# Reading a nanobody interface on an AsnC/Lrp-type domain, one change at a time

Target, an AsnC/Lrp ligand-binding domain-containing transcription regulator from the TACK group: MKAFVEIKIEAGANIERIIQLLRSTEGVKEAFAVTGHTDIIASVEASDLKGIADVVTQKIHAIKGIDNTETMVCVED

Starting nanobody: QVQLQESGGGLVQAGGSLRLSCAASGSDIRLYNVGWYRQAPGKQREFVAISDDYDAEYAGSVKGRFTISRDNAKNTVYLQMNSLEPEDTAVYYCNVMEDYTMYWGQGTQVTVSA

Residues are numbered sequentially along each chain. The structures and outcomes here are all computed, not measured, and a laboratory test of binding could disagree with them.

The site on the target is mostly helical: Glu16, Arg17, Ile19, Gln20, Leu21, Arg23, Ser24 and Lys59, bordered by loop residues Asn14, Thr25, Glu26 and Lys64. It mixes positive charge, polar groups and a small greasy patch.

In the starting model, the nanobody's Asp52, Asp55 and Glu57 (CDR2) form salt bridges with target Arg17. Asn33 (CDR1) also bonds to Arg17. In CDR3, Met97, Tyr100 and Met102 lie against Arg23 and its neighbors, while Asn95 hydrogen-bonds to Gln20 and Ser24. Framework residues Tyr37, Gln44, Arg45, Phe47 and Trp104 cover the edge near Leu21, Ser24, Glu26 and Lys59.

## Asn33→Asp, Tyr100→Lys and Met102→Leu

What happens when CDR1 gains an acid while CDR3 swaps an aromatic ring for a positive charge and a methionine for a leucine? This mutant ranks far worse than the starting design, which remains the parent. Asn33 had bonded to Arg17 and Gln20, Tyr100 had packed on Arg23, and Met102 had covered Gln20 and Arg23. The model cannot place the new side chains reliably, so the contacts don't show which change is responsible.

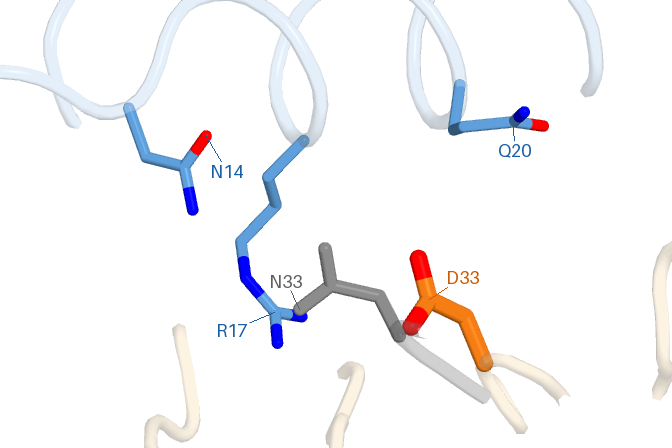
Close-up of Asn33→Asp with target Asn14, Arg17 and Gln20; the old side chain is gray, the new one orange and the target's residues blue. Here and below, any dashes link polar atoms that lie close in one sampled model; the discussion ignores those that don't recur across predictions.

## Thr101→Ile and Met102→Leu

Can the end of CDR3 be made greasier with two neighboring changes? By the model, this mutant is more likely to bind, and it becomes the parent. Thr101 only grazed target Arg23, and Ile101 makes no lasting contact. Leu102 still packs on Arg23 but exchanges Gln20 for Ser24. Elsewhere, the backbone of Asp55 gains a hydrogen bond to Arg17. A compact, greasy leucine may suit this spot, though the changes came together and neither can claim the gain.

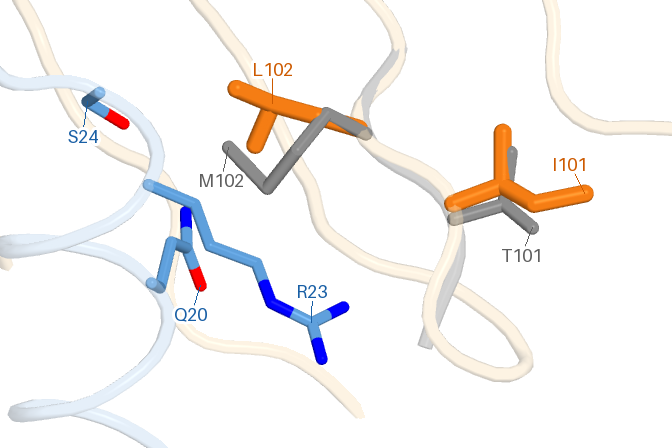
Close-up of Met102→Leu and Thr101→Ile with target Gln20, Arg23 and Ser24.

## Asp55→Gly and Tyr100→Ile

Does the parent need the acid at 55 and the ring at 100? Changing both is predicted to be deleterious, so the parent stands. Ile100 keeps Tyr100's contacts with Arg23: the backbone hydrogen bond and the packing. Gly55, by contrast, loses both the salt bridge and the backbone hydrogen bond to Arg17, and Asn33 loses its hydrogen bond to Arg17 too. Losing a negative charge opposite a positive one is a plausible cause, but the pair was not separated.

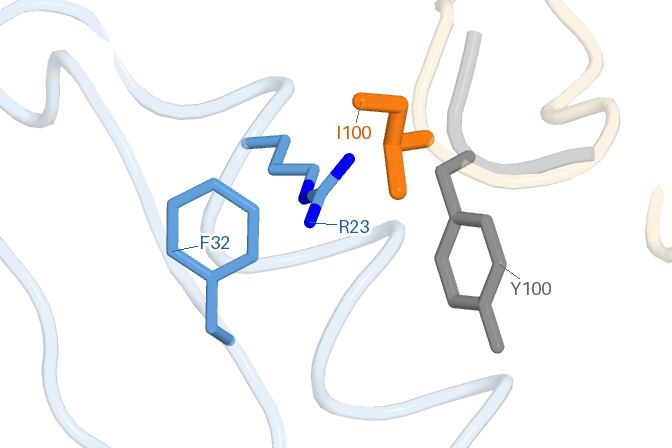
Close-up of Tyr100→Ile with target Arg23 and Phe32.

## Tyr100→Lys

What if position 100 alone becomes lysine? The mutant ranks far worse, and the parent is kept. Tyr100 packs on target Arg23 and hydrogen-bonds to it through its backbone; with Lys100, the model no longer settles on a dependable arrangement. Lysine gives up the aromatic ring and brings a positive charge near another, which may be costly in this parent.

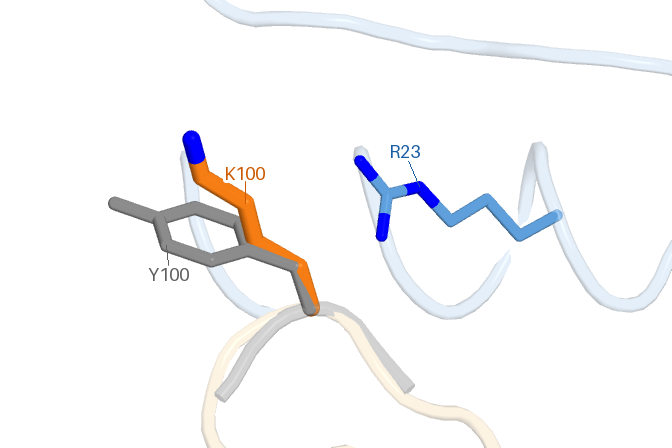
Close-up of Tyr100→Lys, laid onto the earlier design's pose, with target Arg23.

## Leu102→Pro

Leucine and proline are both nonpolar, so could one replace the other at 102? The model judges this mutant far less likely to bind, and the parent keeps Leu102. That leucine packs on target Arg23 and Ser24, whereas no trustworthy contacts can be read for Pro102. Proline's rigid ring restricts the backbone, so a likely reason is that the loop can no longer take the shape it needs.

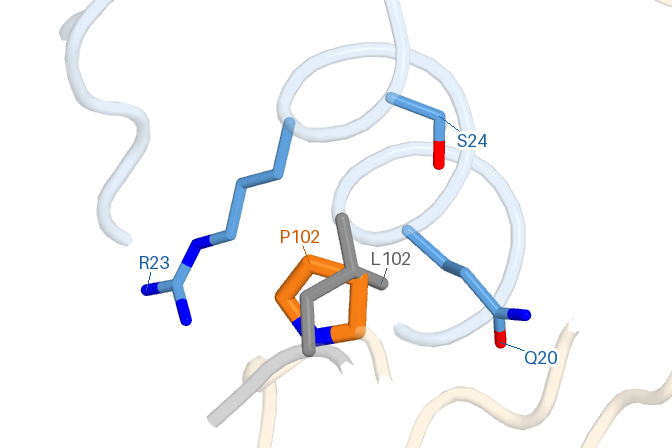
Close-up of Leu102→Pro, laid onto the earlier design's pose, with target Gln20, Arg23 and Ser24.

## Asn33→Gly, Val34→Leu and Ile50→Gln

How does the parent respond when CDR1 loses a polar side chain, its neighbor grows, and a greasy CDR2 residue turns polar? The combination is predicted to be strongly deleterious and is not carried forward. Asn33 bonds to Arg17 and Gln20, Ile50 packs on Arg17, Gln20 and Leu21, and Val34 makes only slight contact with Gln20. The mutant's interface is too uncertain to compare. Losing Asn33's polar group and Ile50's greasy surface could both hurt, but their shares are unknown.

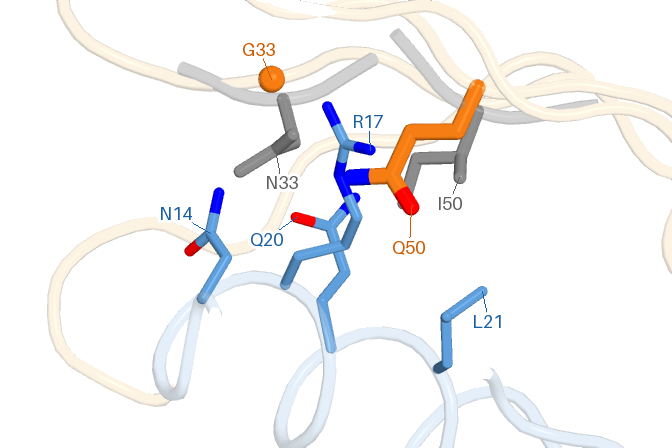
Close-up of Ile50→Gln and Asn33→Gly, laid onto the earlier design's pose, with target Asn14, Arg17, Gln20 and Leu21.

## Asn33→Ser

Would a smaller polar side chain do at 33? The change is predicted to be neutral, so the parent stays as it is. Ser33 keeps the hydrogen bond to Arg17 and the backbone hydrogen bond to Gln20, but gives up Asn33's packing on Arg17. Asp55 also loses its backbone hydrogen bond to Arg17. Serine is small yet polar, and its retained hydrogen bonds probably offset much of what is lost.

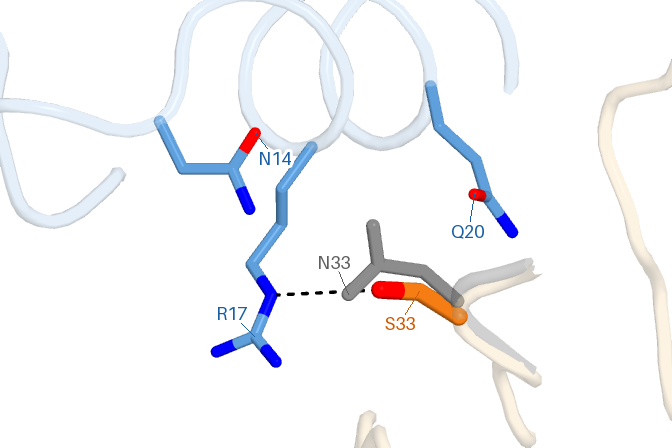
Close-up of Asn33→Ser with target Asn14, Arg17 and Gln20.

## Asn33→Asp

And if position 33 carries a negative charge, with nothing else altered? This mutant ranks better and becomes the new parent. Asp33 keeps the packing on Arg17 and the backbone hydrogen bond to Gln20, and replaces Asn33's hydrogen bond to Arg17 with a salt bridge. Asp55's backbone hydrogen bond to Arg17 disappears, evidently at an affordable price. The likely reason is simple: opposite charges attract, and asparagine has no charge to offer.

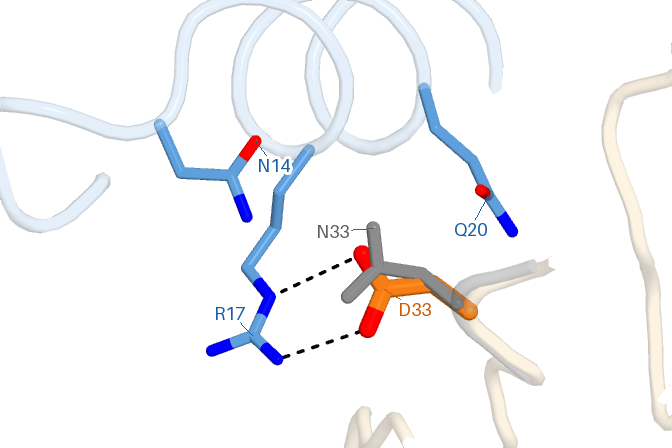
Close-up of Asn33→Asp with target Asn14, Arg17 and Gln20.

## Glu98→Gln

Does the charge on Glu98 matter in CDR3? Removing it leaves the predicted ranking about the same, and the parent is unchanged. Neither Glu98 nor Gln98 makes a lasting contact with the target. The side chains are similar in size, so with no partner across the interface, losing the charge would be expected to change little.

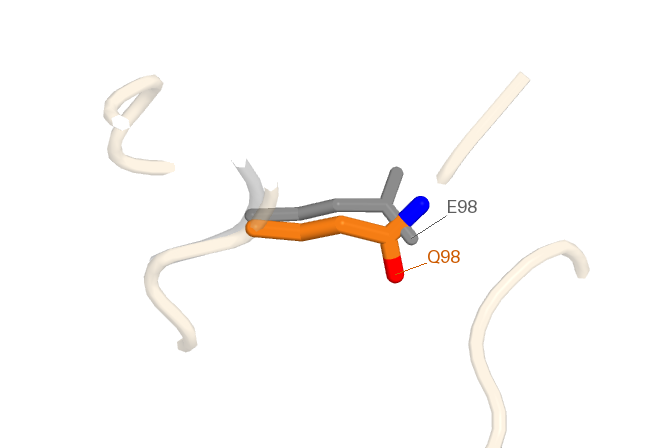
Close-up of Glu98→Gln, with no target residue close enough to be drawn.

## Tyr100→Lys, with Asp33 in place

Now that the parent carries Asp33, is lysine at 100 any easier to accept? No: the mutant is again far less likely to bind, by the model, and Tyr100 stays. Its packing and backbone hydrogen bond to target Arg23 give way to an interface the model cannot define. The same inference holds as before: a ring is lost and like charges are brought together, and Asp33 alone does not compensate.

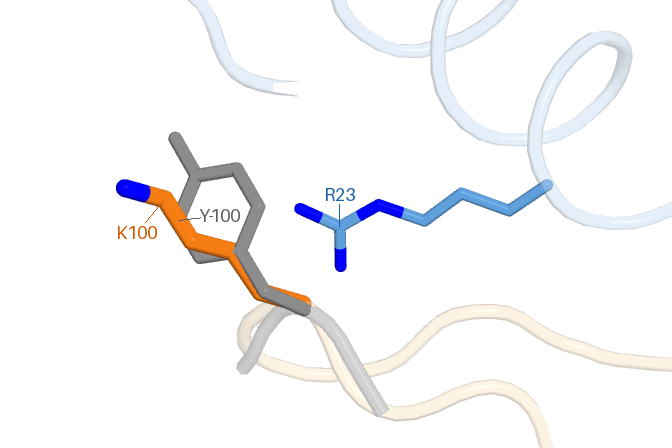
Close-up of Tyr100→Lys, laid onto the earlier design's pose, with target Arg23.

## Asp33→Pro, Gly35→Lys and Ser51→Thr

Can the floor of the site be rebuilt with a proline, a long charged side chain and a slightly larger CDR2 residue? This mutant ranks far worse, and the parent is retained. Asp33 holds Arg17 by a salt bridge and Gln20 through its backbone; Gly35 and Ser51 only skim Gln20 and Arg17, respectively. None of the replacements has a reliable placement. Proline removes the useful charge and lysine adds bulk where glycine had no side chain, but the individual costs cannot be separated.

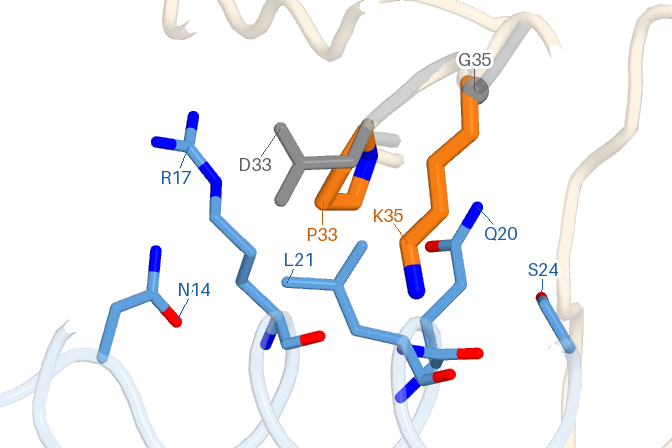
Close-up of Asp33→Pro and Gly35→Lys, laid onto the earlier design's pose, with target Asn14, Arg17, Gln20, Leu21 and Ser24.

## Tyr32→Lys, Glu98→Gln and Tyr100→Lys

What if Lys100 arrives with two companions, Lys32 and Gln98? This combination is predicted to be beneficial and becomes the parent. Lys100 keeps the backbone hydrogen bond to target Arg23 but loses Tyr100's packing. Positions 32 and 98 have no lasting target contact before or after. In the same previous parent, Glu98→Gln alone was neutral and Tyr100→Lys alone strongly deleterious, so the benefit depends on the company Lys100 keeps. The contacts don't explain it, and Tyr32→Lys has not been tested alone.

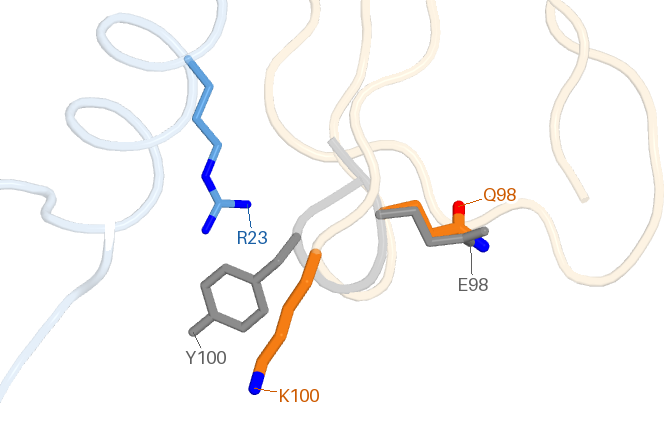
Close-up of Tyr100→Lys and Glu98→Gln with target Arg23.

## Ile50→Tyr, Asp52→Trp and Lys100→Gln

Could larger aromatic side chains in CDR2 gain more surface, with a neutral residue at 100? The model rates this mutant far worse, and the parent survives. Ile50 packs on target Arg17, Gln20 and Leu21, Asp52 forms a salt bridge with Arg17, and Lys100 hydrogen-bonds to Arg23 through its backbone. Afterward, none of these positions can be read with confidence. Tryptophan cannot replace aspartate's charge, and both aromatics add bulk; either could contribute, but the blame is shared.

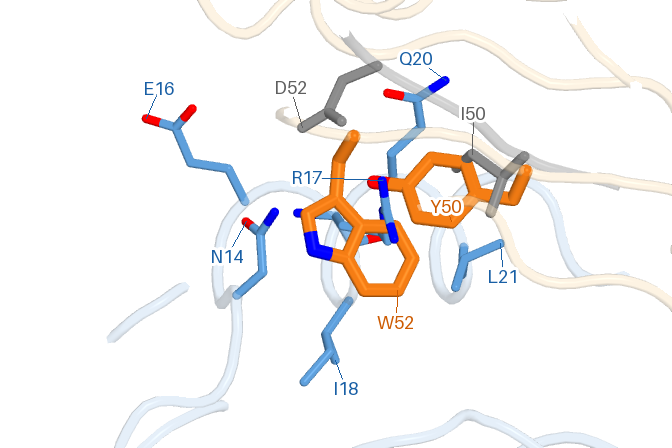
Close-up of Ile50→Tyr and Asp52→Trp, laid onto the earlier design's pose, with target Asn14, Glu16, Arg17, Ile18, Gln20 and Leu21.

## Asp33→Asn and Leu102→Asp

What follows if the acid at 33 is neutralized while a new one appears at 102? The outcome is strongly deleterious, by prediction, and neither change is kept. The parent's Asp33 has its salt bridge to Arg17, and Leu102 packs on Arg23; the mutant offers no dependable view of either position. Asn33 was workable in earlier parents, so suspicion leans toward swapping greasy leucine for a charged side chain. Without the single changes in this parent, that remains a suspicion.

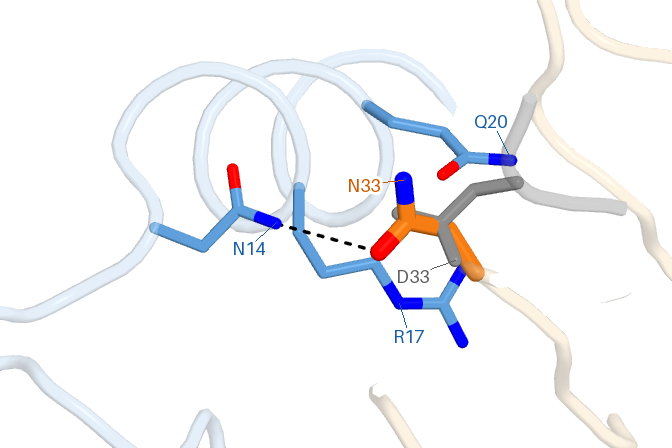
Close-up of Asp33→Asn with target Asn14, Arg17 and Gln20.

## Ser51→Ala and Leu102→Tyr

Might an aromatic ring cover Arg23 better than Leu102, if Ser51 also shrinks to alanine? This mutant is far less likely to bind, by the model, so the parent remains. Ser51 barely meets target Arg17, while Leu102 packs on Arg23. Their replacements cannot be placed securely. Tyrosine is much bulkier than leucine and may not fit, although the alanine change prevents a clean verdict.

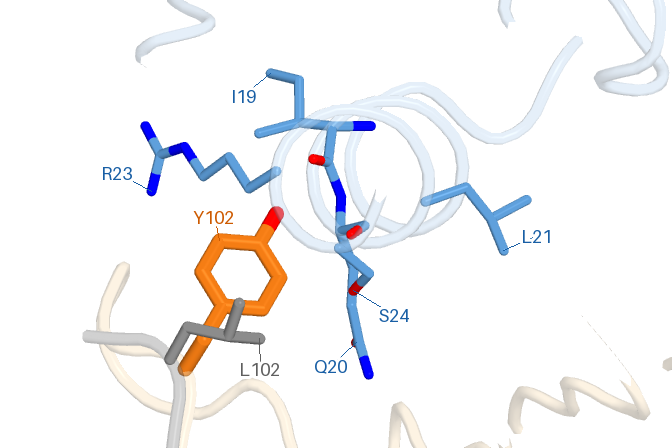
Close-up of Leu102→Tyr, laid onto the earlier design's pose, with target Ile19, Gln20, Leu21, Arg23 and Ser24.

## Met97→Asn

Can a polar side chain replace Met97 in the middle of CDR3? The mutant ranks far worse, and Met97 stays. Here the new contacts are readable: Asn97 still packs on target Gln20 and gains a hydrogen bond to Arg23, but it loses the packing on Ile19 and Arg23. The likely lesson is that one new hydrogen bond does not repay the loss of a long, greasy side chain beside Ile19.

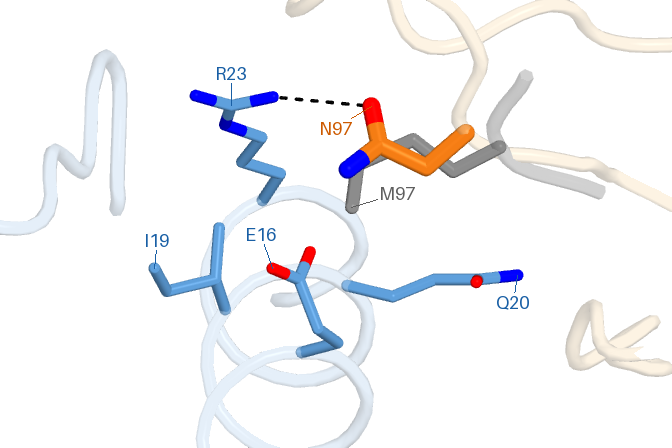
Close-up of Met97→Asn with target Glu16, Ile19, Gln20 and Arg23.

## Ser51→Asp

Since acids serve well around Arg17, why not add another at 51? The change is predicted to be strongly deleterious, and the parent keeps Ser51. Serine only brushes Arg17, and Asp51 has no trustworthy placement. Asp33, Asp52, Asp55 and Glu57 already engage that arginine, so a further negative charge may repel its neighbors more than it helps.

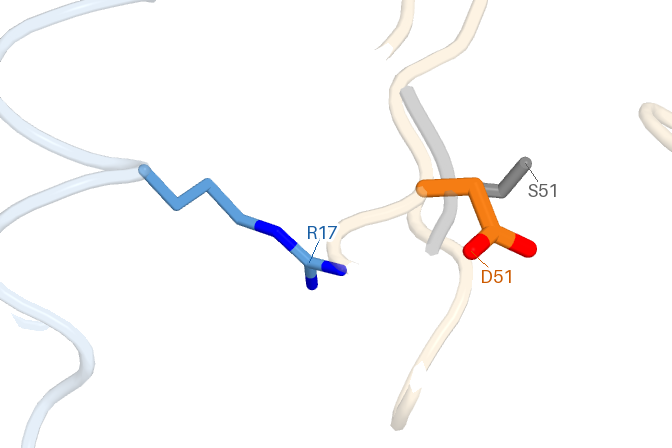
Close-up of Ser51→Asp, laid onto the earlier design's pose, with target Arg17.

## The best design

The overall best is the parent that gained Lys32, Gln98 and Lys100, on top of Ile101, Leu102 and Asp33. It ranks far better than the starting design, and its modelled interface is confident.

Final nanobody: QVQLQESGGGLVQAGGSLRLSCAASGSDIRLKDVGWYRQAPGKQREFVAISDDYDAEYAGSVKGRFTISRDNAKNTVYLQMNSLEPEDTAVYYCNVMQDKILYWGQGTQVTVSA

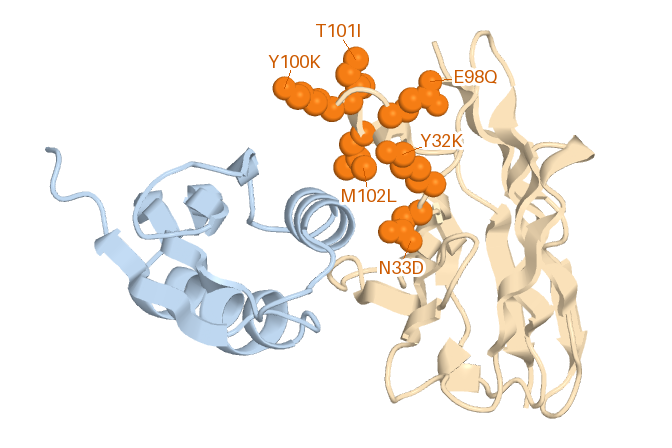
The whole final complex, with the target pale blue, the binder pale orange and the side chains that differ from the start as orange spheres.

## What this target wants from a binder

Target Arg17 is the charged anchor. The predictions favor an acid at binder position 33: aspartate beats asparagine when changed alone, while serine merely matches asparagine. Asp52, Asp55 and Glu57 also engage Arg17. Mutants losing Asp52 or Asp55 fare worse, though always alongside other changes, and Glu57 is untested. More acid is not always better: Asp51 is strongly disfavored, so keep the small serine there.

Beside that anchor, the predictions favor greasy side chains. Met97 should stay long and nonpolar against Ile19, Gln20 and Arg23. Leu102 suits the Arg23 side; proline there is strongly disfavored, and aspartate and tyrosine appear only in failed combinations. Ile50 covers Arg17, Gln20 and Leu21, and its polar and aromatic replacements also failed only in company.

Position 100 depends on context. Its backbone hydrogen bond to Arg23 persists in the best design, but lysine is favored only together with Lys32 and Gln98, so avoid transplanting it alone.

Asn95 and the framework residues Tyr37, Gln44, Arg45, Phe47 and Trp104 hold the rest of the modelled interface. They were never varied, so keeping them is the cautious choice rather than a tested rule.